# An antibody Fv against a BsuPI domain protein

## The target and its site

The target was an intracellular proteinase inhibitor BsuPI domain-containing protein from Paenibacillaceae, or possibly one domain of it. The site combined a surface of strands with the loops beside it, and the binder was an antibody Fv.

Target sequence: MNLDYEAKVVFIPETGKRGERVTMKVDYENVDPSESDRSVLRISEYGIYDVMKKEGDRSFSWSYSIPWEAPLRTYEIEVYVLDAQGNKGPIQSVRYQVSG

Starting design: VH: EVQLVESGAEVKKPGSSVKVSCKASGGSFRASPFSWVRQAPGQGLEWMGRIFYLFDSLRYAQKFQGRVTITADESTSTAYMELSSLRSEDTAVYYCARLDYGFTDPDQYYWGQGTTVTVSS VL: QSALTQPASVSGSLGQSVTISCTGTSSEVGDLKRVSWYQQHPGKAPNLMIYDSNRASGVSNRFSGSKSGNTASLTISGLQAEDEADYYCSSDTEDPLYVFGGGTKLTVL

Here is the predicted structure of the unmutated complex.
Amino acid sequence: MNLDYEAKVVFIPETGKRGERVTMKVDYENVDPSESDRSVLRISEYGIYDVMKKEGDRSFSWSYSIPWEAPLRTYEIEVYVLDAQGNKGPIQSVRYQVSG
Amino acid sequence: EVQLVESGAEVKKPGSSVKVSCKASGGSFRASPFSWVRQAPGQGLEWMGRIFYLFDSLRYAQKFQGRVTITADESTSTAYMELSSLRSEDTAVYYCARLDYGFTDPDQYYWGQGTTVTVSS
Amino acid sequence: QSALTQPASVSGSLGQSVTISCTGTSSEVGDLKRVSWYQQHPGKAPNLMIYDSNRASGVSNRFSGSKSGNTASLTISGLQAEDEADYYCSSDTEDPLYVFGGGTKLTVL
């Protein structure tokens, strides 16, 4: 796998409220399309792991309802690709604030 | 594959308590909430409360506050619901369910088979 | 009171389409709210059909969910006898954390 790529968050609000849906879109650049088979969203602090919906060769989305139980804090959301053999690419990170 | 198996039917007298168990297999016990829902004969679904291990949270519907106790034992992957001070109106089928999830795959929505609780003198 | 409103019953003939509505406040059914639909046959536990306009795994494409304003809708096309059941919508609210609609009995004629 060529692991020299960048992830761009195409559209995500930087903050959201409990009880509301959040949508995140990720475009990976400088990666061979055959090496971006799946994308994983991970929130390591909570042991959360979720496979994102594929929108294109290098494009993925994730949509989730913020539970009312979620603590009001900033979360580190990690994303990375898996190739067809399940090899993990470098982790890319974004910050997301649950404010209310 | 996620599966929820509940304890057997119960017949109870008014004023007593009932405790229903729900054993989960497959999936993550921690990552989605564990809800209890009841349905009286011929009636709709009524959410009672849930335990959300991931966020160390326990919430009850106000109607049941003070009478319901929801607990869980992660080591046995088992959730429990206890309802006290039973009345005839508590006669219902009691379901455990994974209804609501924030961070888990929706394909993990599952219902137990239901536990019939009959409250009669 | 934050109850979701559904018609008590709907009916349709084999092969027709029917739509079941679920109406609430914007905090229950609004654009950023997840609405789910469950099917329940007599004597059985409910099954998830639709979550936030997506079909649950294994659910026929005859079932679709949509939302407009403060009304969510479940549409069942090409009605079949096994579609005769009770249908419940649900939503995440602040209090209670989860609420069901009153349910709709679908009769297939």
């Amino acid at each position: 796998m060529n692991l020299d790529y960048e992830a761009k968050v195409v559209f995500i609000p930087e903050t959201g409220k409990r009880g509301e849906r959040v949508t995140m879109k990720v475009d990976y650049e400088n990666v061979d399309p055959s090496e971006s088979d799946r994308s994983v969203l991970r929130i390591s602090e909570y042991g959360i792991y979720d496979v994102m919906k594929k929108e294109g060769d290098r494009s993925f989305s994730w949509s989730y309802s913020i539970p009312w139980e979620a603590p009001l804090r900033t979360y580190e959301i990690e994303v990375y690709v898996l190739d067809a053999q399940g090899n993990k690419g470098p982790i890319q990170s974004v910050r997301y604030q649950v404010s209310g | 594959e996620v599966q929820l198996v509940e304890s057997g039917a119960e017949v109870k007298k008014p004023g007593s308590s009932v405790k229903v168990s729900c054993k989960a297999s497959g999936g993550s016990f921690r990552a989605s909430p564990f809800s209890w829902v009841r349905q009286a004969p011929g009636q709709g679904l009524e959410w009672m409360g849930r335990i959300f291990y991931l966020f160390d949270s326990l919430r009850y519907a106000q109607k049941f506050q003070g009478r319901v106790t929801i607990t869980a034992d992660e080591s046995t992957s088992t959730a429990y619901m206890e309802l006290s001070s039973l009345r005839s109106e508590d006669t219902a089928v009691y379901y455990c369910a994974r209804l609501d999830y924030g961070f888990t795959d929706p394909d993990q929505y599952y219902w137990g088979q239901g536990t019939t609780v009959t409250v009669s003198s | 009171q934050s109850a979701l409103t559904q018609p008590a019953s709907v009916s349709g003939s084999l092969g027709q389409s029917v739509t079941i509505s679920c109406t609430g406040t914007s905090s229950e059914v609004g654009d950023l709210k997840r609405v789910s639909w469950y099917q329940q046959h007599p004597g059985k536990a409910p099954n998830l059909m639709i979550y936030d306009s997506n079909r649950a795994s294994g659910v026929s494409n005859r079932f679709s969910g949509s939302k407009s304003g403060n009304t969510a809708s479940l549409t069942i096309s090409g009605l079949q006898a096994e579609d005769e059941a009770d249908y419940y919508c649900s939503s995440d609210t602040e209090d209670p954390l989860y609420v069901f609609g009153g349910g709709t009995k679908l009769t297939v004629l």

Residues are numbered sequentially along each chain, without an antibody numbering scheme. Nothing was measured at the bench: all structures and binding outcomes were computed.

At the start, the heavy chain covered the target's Tyr46, Ile48, Trp62 and Tyr64 and much of the loop from Pro67 to Pro71. The light chain met that loop at Trp68 and also reached the target's Gly19 to Arg21. We will compare each trial with the parent sequence, meaning the best design up to that point.

## The light-chain loops and CDR-H2

In trial 1, light-chain E94D, computed binding went down. The glutamate had rested against the target's Trp68, and the variant could not be placed reliably. Aspartate keeps the charge but is one carbon shorter, so reach may have mattered.

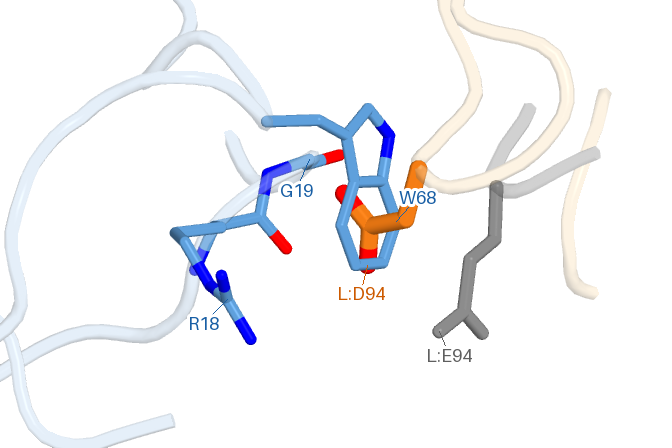
Light-chain E94D is overlaid on the parent's pose near target Arg18, Gly19 and Trp68, with the old side chain gray, the new one orange and target residues blue. In every panel, a dashed line is a polar contact in that particular model; a bond that most other predictions lack is treated as absent in the text.

Trial 2 combined heavy-chain R50Y/light-chain L32Q, and the modelled interaction got much weaker. Heavy-chain Arg50 had formed a salt bridge with the target's Glu69, while light-chain Leu32 lay against target Glu20 and shared a backbone hydrogen bond with Arg21. No dependable pose emerged. Tyrosine cannot replace a positive charge, but either substitution could have been responsible.

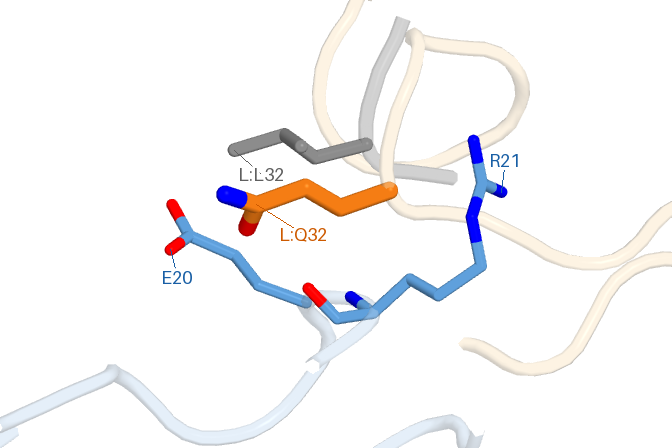
Light-chain L32Q is overlaid on the parent's pose beside target Glu20 and Arg21.

Heavy-chain S57K, in trial 3, was predicted to be very harmful. The serine had sat against the target's Glu69, so you might expect a lysine to pair with that acid. Yet the variant's position was uncertain, and perhaps there was no room for a long side chain.

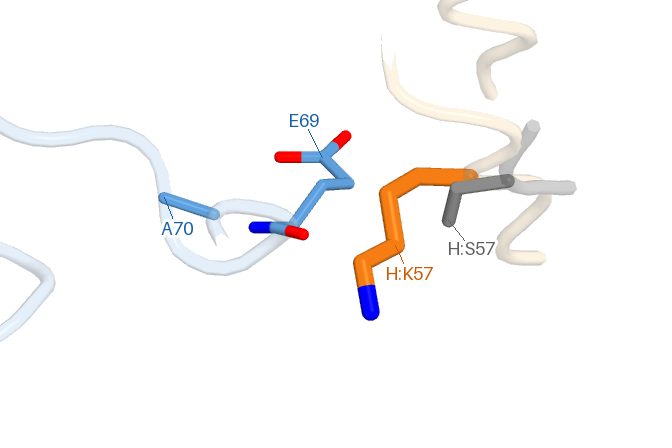
Heavy-chain S57K is overlaid on the parent's pose beside target Glu69 and Ala70.

Trial 4, heavy-chain F55R/G102P, was far inferior by the score. Heavy-chain Phe55 had nestled among the target's Tyr46, Pro67, Glu69, Ala70 and Pro71, whereas heavy-chain Gly102 only grazed target Tyr64 and Ser65. Without a trustworthy pose we can only infer the cause: a charge on a largely nonpolar patch, a proline constraining CDR-H3, or both. The starting design remained the parent sequence.

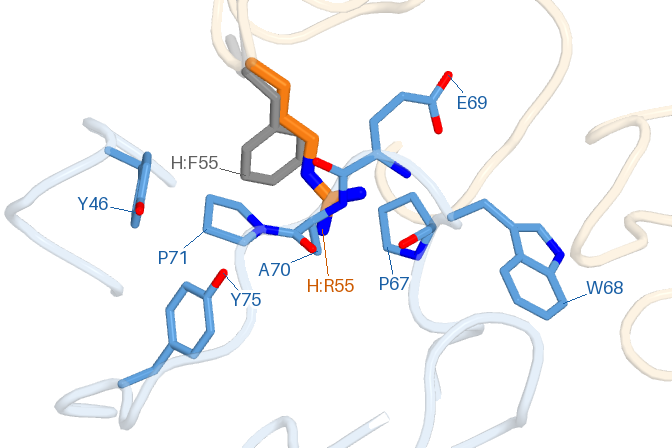
Heavy-chain F55R is overlaid on the parent's pose among target Tyr46, Tyr75 and Pro67 to Pro71.

## The heavy-chain contact surface

With heavy-chain G102S/F103S, in trial 5, computed binding went up, and this became the parent sequence. Heavy-chain Phe103 had leaned on the target's Ile48, Trp62 and Tyr64. Its replacement still touched Trp62, but also hydrogen-bonded to target Asp50 and paired backbone to backbone with Ser63. The backbone of heavy-chain Ser102 bonded to target Arg21.

Farther away, heavy-chain Asp107 gained a salt bridge to target Arg21 and a hydrogen bond to Ser65, and light-chain Lys33 gained a salt bridge to target Glu20. The pair apparently let the loop settle into a polar network, though neither substitution can be credited alone.

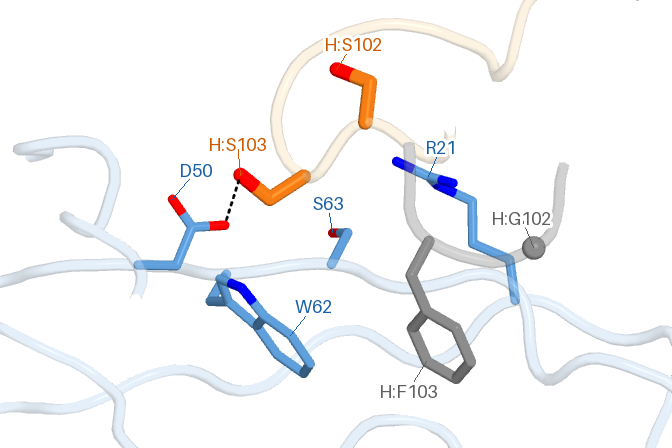
Heavy-chain G102S/F103S is shown near target Arg21, Asp50, Trp62 and Ser63, with the old binder overlaid on the new pose.

Trial 6 introduced heavy-chain F52H, which was expected to give a much weaker binder. Phenylalanine had covered the target's Pro67 and Glu69; histidine kept only Glu69, and the binder shifted. A smaller, more polar ring was probably a poorer partner for proline.

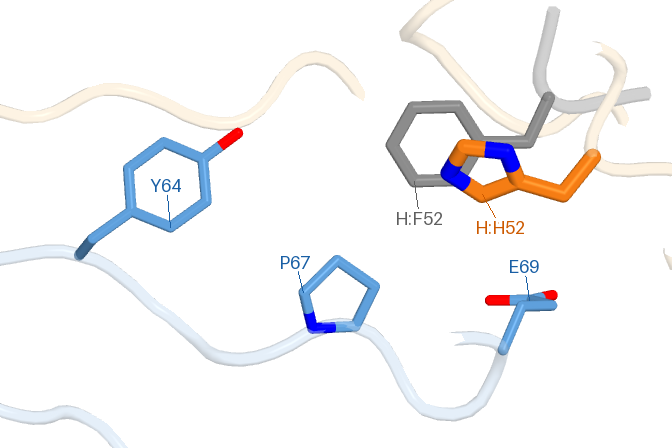
Heavy-chain F52H is shown with target Tyr64, Pro67 and Glu69.

The modelled interaction got weaker with heavy-chain D107T in trial 7. Threonine, being neutral, lost the salt bridge to target Arg21, and the bond to Ser65 went too. Heavy-chain Ser103 took over the backbone bond to Arg21 from its neighbour Ser102 but let go of target Asp50. A new contact between heavy-chain Thr104 and target Lys53 apparently did not compensate.

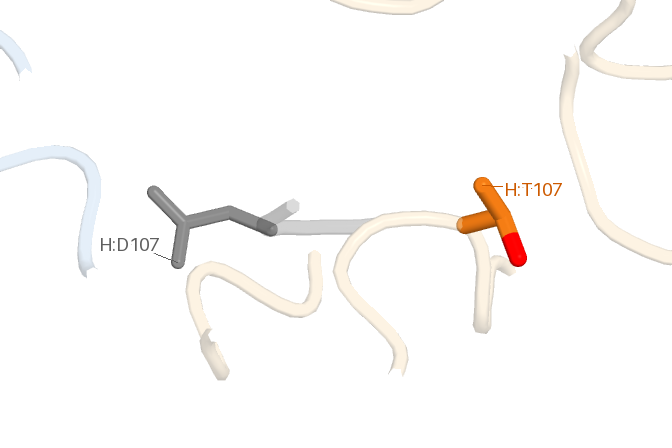
Heavy-chain D107T is shown with the old binder overlaid on the new pose.

## Around the target's Trp68 loop

Trial 8, light-chain L97I, was inferior by the score. Both side chains lay against the target's Trp68, so the contacts do not explain the difference.

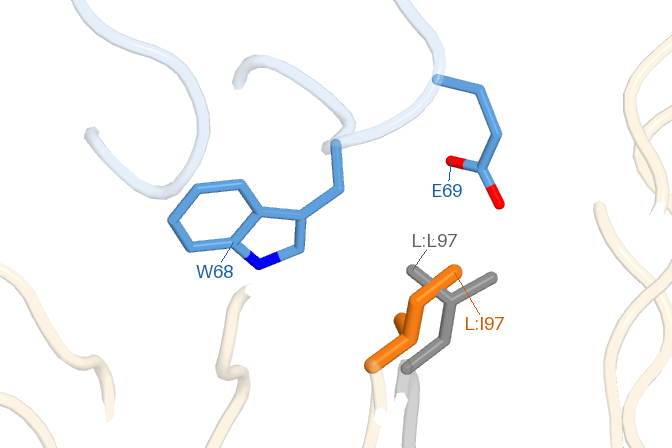
Light-chain L97I is shown beside target Trp68 and Glu69.

In trial 9, heavy-chain F55V sent computed binding sharply down. The variant had no reliable placement. Valine is hydrophobic, but probably too small to span the target's Tyr46 and the loop from Pro67 to Pro71 as the ring had.

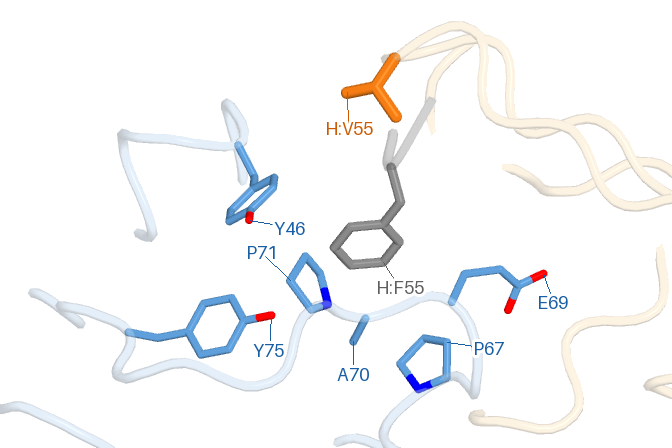
Heavy-chain F55V is overlaid on the parent's pose near target Tyr46, Pro67 and Pro71.

Trial 10 paired light-chain L97R/Y98E and was predicted to be very harmful. Arginine gave up leucine's contact with target Trp68, and position 98 had no consistent partner before or after. Light-chain Lys33 and Asp92 now touched Trp68, and light-chain Pro96 touched target Glu69, but heavy-chain Ser103 lost target Asp50 and Trp62. The two new charges may have disturbed the seating of both chains.

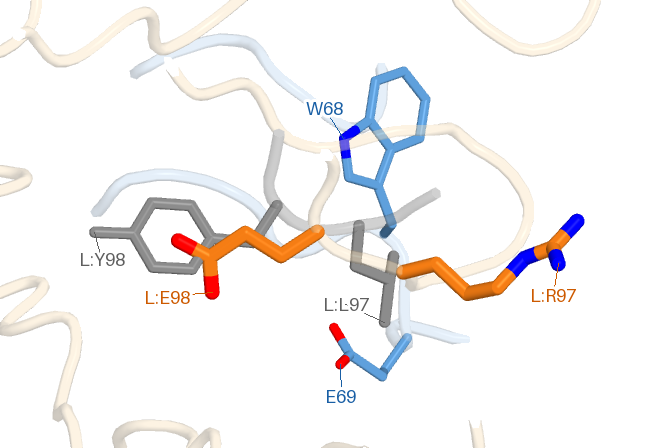
Light-chain L97R/Y98E is shown near target Trp68 and Glu69.

Light-chain T93S, in trial 11, was expected to make a weaker binder. The backbone hydrogen bond to target Trp68 survived, leaving no lost contact to blame. Threonine's methyl group may have helped shape the loop.

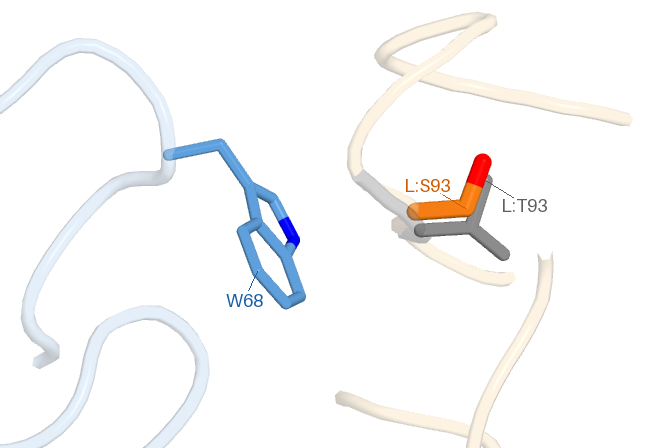
Light-chain T93S is shown beside target Trp68.

## The target's strands and the Arg18 to Arg21 edge

In trial 12, heavy-chain Y101M/S103K, the modelled interaction got far weaker. Heavy-chain Tyr101 had lain across the target's Tyr64, Ser65 and Pro67, of which methionine kept only Tyr64. Lysine merely brushed target Asp50, without the serine's hydrogen bonds or its contact with Trp62, and the pose moved. Both losses plausibly contributed.

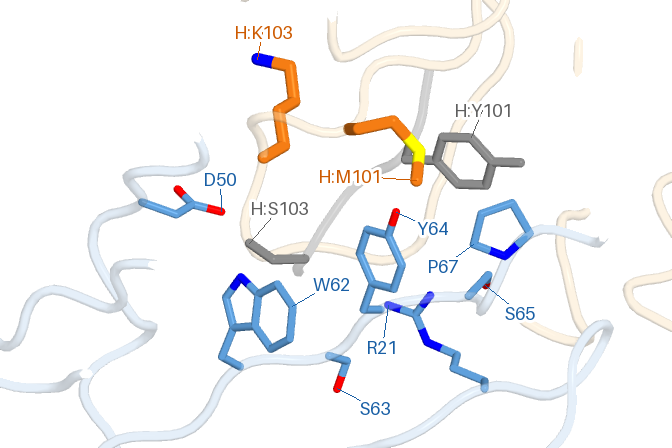
Heavy-chain Y101M/S103K is shown with target Asp50, Trp62 to Ser65, and Pro67.

Heavy-chain D107Y, trial 13, was far inferior by the score, and no convincing pose was found. Like threonine, tyrosine removed the charge that had paired with target Arg21, and its bulk may explain the larger penalty.

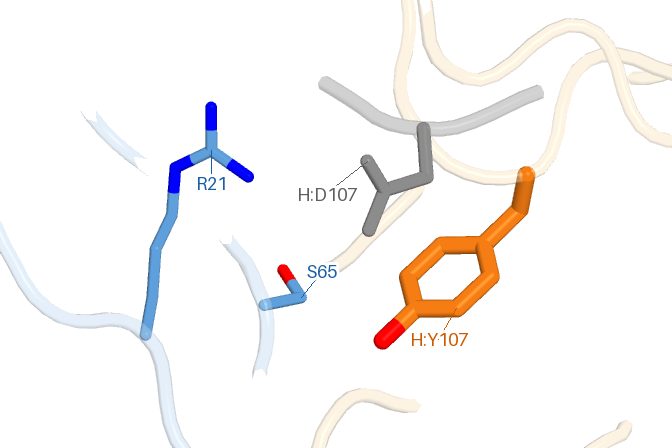
Heavy-chain D107Y is overlaid on the parent's pose beside target Arg21 and Ser65.

Trial 14 made light-chain E94M, and computed binding went down. In this parent sequence the glutamate both touched target Trp68 and formed a salt bridge with Arg18. Methionine kept only Trp68, and heavy-chain Ser103 lost its bond to target Asp50. Taken with the earlier aspartate, this suggests that both charge and length counted.

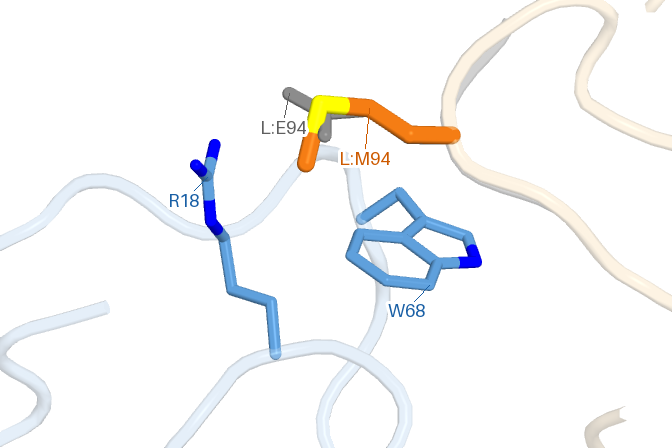
Light-chain E94M is shown with target Arg18 and Trp68.

Heavy-chain S102L was predicted in trial 15 to be very harmful. The backbone bond to target Arg21 disappeared, and leucine only skimmed Ile48 and Asp50. The binder shifted, and heavy-chain Ser103 lost target Asp50 and Trp62. A bulky residue here seemed incompatible with the loop's close fit.

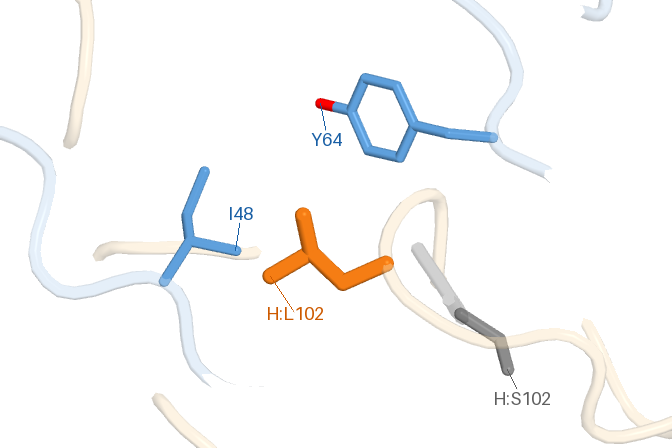
Heavy-chain S102L is shown near target Ile48 and Tyr64, with the old binder overlaid on the new pose.

Trial 16, heavy-chain D105G, was expected to give a stronger binder and was carried forward. Either residue bonded to target Arg21 through its backbone, so the contacts leave the gain unexplained. Glycine may have eased a turn in the loop, or removed an unhelpful charge.

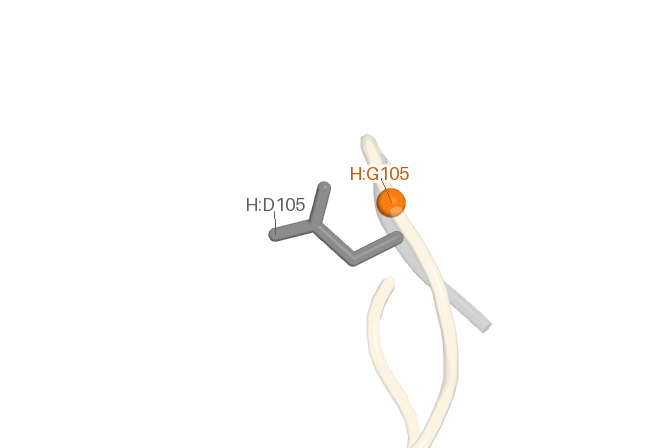
Heavy-chain D105G is shown in close-up.

With heavy-chain Y101F, in trial 17, the modelled interaction got stronger, giving a new parent sequence. The ring still covered target Tyr64, Ser65 and Pro67, and light-chain Leu97 gained a contact with target Glu69. The hydroxyl seemed dispensable, and may have been costly to bury.

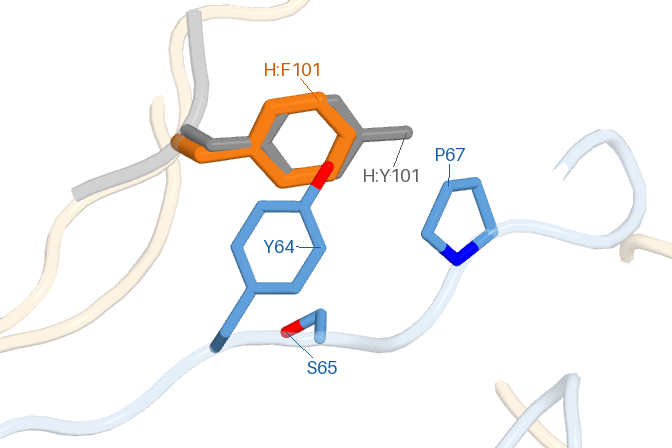
Heavy-chain Y101F is shown against target Tyr64, Ser65 and Pro67.

Trial 18, light-chain K33D/R34K, was inferior by the score and was not kept. Light-chain Lys33 had touched target Gly19 and formed a salt bridge with Glu20, which aspartate cannot do. Light-chain Arg34 had rested on target Gly19 and Ser65 and bonded to the backbone of Ser65 and Ile66. Both replacements made only glancing contacts, so the reversed charge, the lost hydrogen bonds, or both may have mattered.

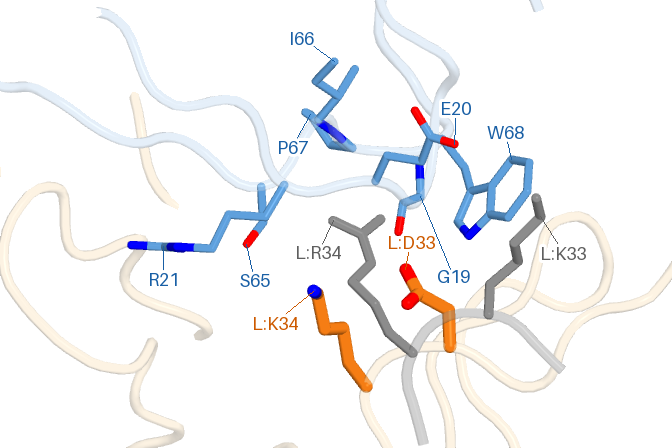
Light-chain K33D/R34K is shown with target Gly19 to Arg21 and Ser65 to Trp68.

## The whole interface

The best design came from trial 17. It carried heavy-chain Y101F/G102S/F103S/D105G, all in CDR-H3, and was expected to be a much stronger binder than the start, with a confidently modelled interface.

Final design: VH: EVQLVESGAEVKKPGSSVKVSCKASGGSFRASPFSWVRQAPGQGLEWMGRIFYLFDSLRYAQKFQGRVTITADESTSTAYMELSSLRSEDTAVYYCARLDFSSTGPDQYYWGQGTTVTVSS VL: QSALTQPASVSGSLGQSVTISCTGTSSEVGDLKRVSWYQQHPGKAPNLMIYDSNRASGVSNRFSGSKSGNTASLTISGLQAEDEADYYCSSDTEDPLYVFGGGTKLTVL

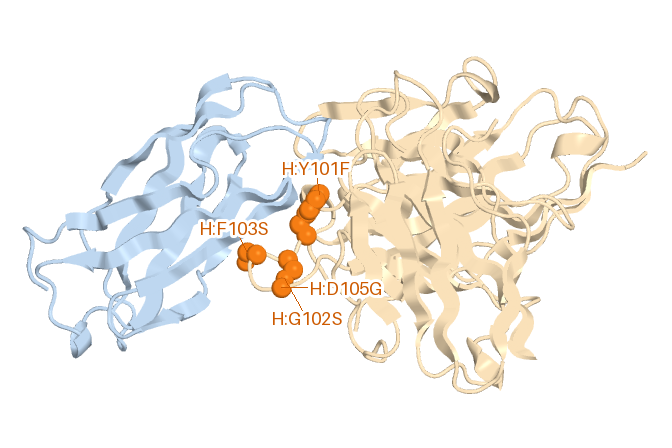
The final complex is shown with the target pale blue, the binder pale orange and the side chains that differ from the start as orange spheres.

So what did this target want? In heavy-chain CDR-H3, the predictions favored phenylalanine at 101 over target Tyr64 to Pro67, followed by small residues: serines at 102 and 103 to bond with target Arg21, Asp50 and Ser63, and glycine at binder position 105. Heavy-chain Asp107 supplied the charge opposite target Arg21. In CDR-H2, they favored phenylalanines at 52 and 55 against the target's proline-bearing loop, a small residue at 57, and probably arginine at 50 opposite target Glu69.

On the light chain, they favored Thr93, Glu94 and Leu97 around the target's Trp68, with the glutamate also reaching target Arg18. Light-chain Lys33 and Arg34, tested only together, were best retained.

The predictions argued against bulk in the middle of CDR-H3, smaller or more polar replacements for the CDR-H2 rings, and removing charges that had partners. Even conservative substitutions in CDR-L3 lowered computed binding.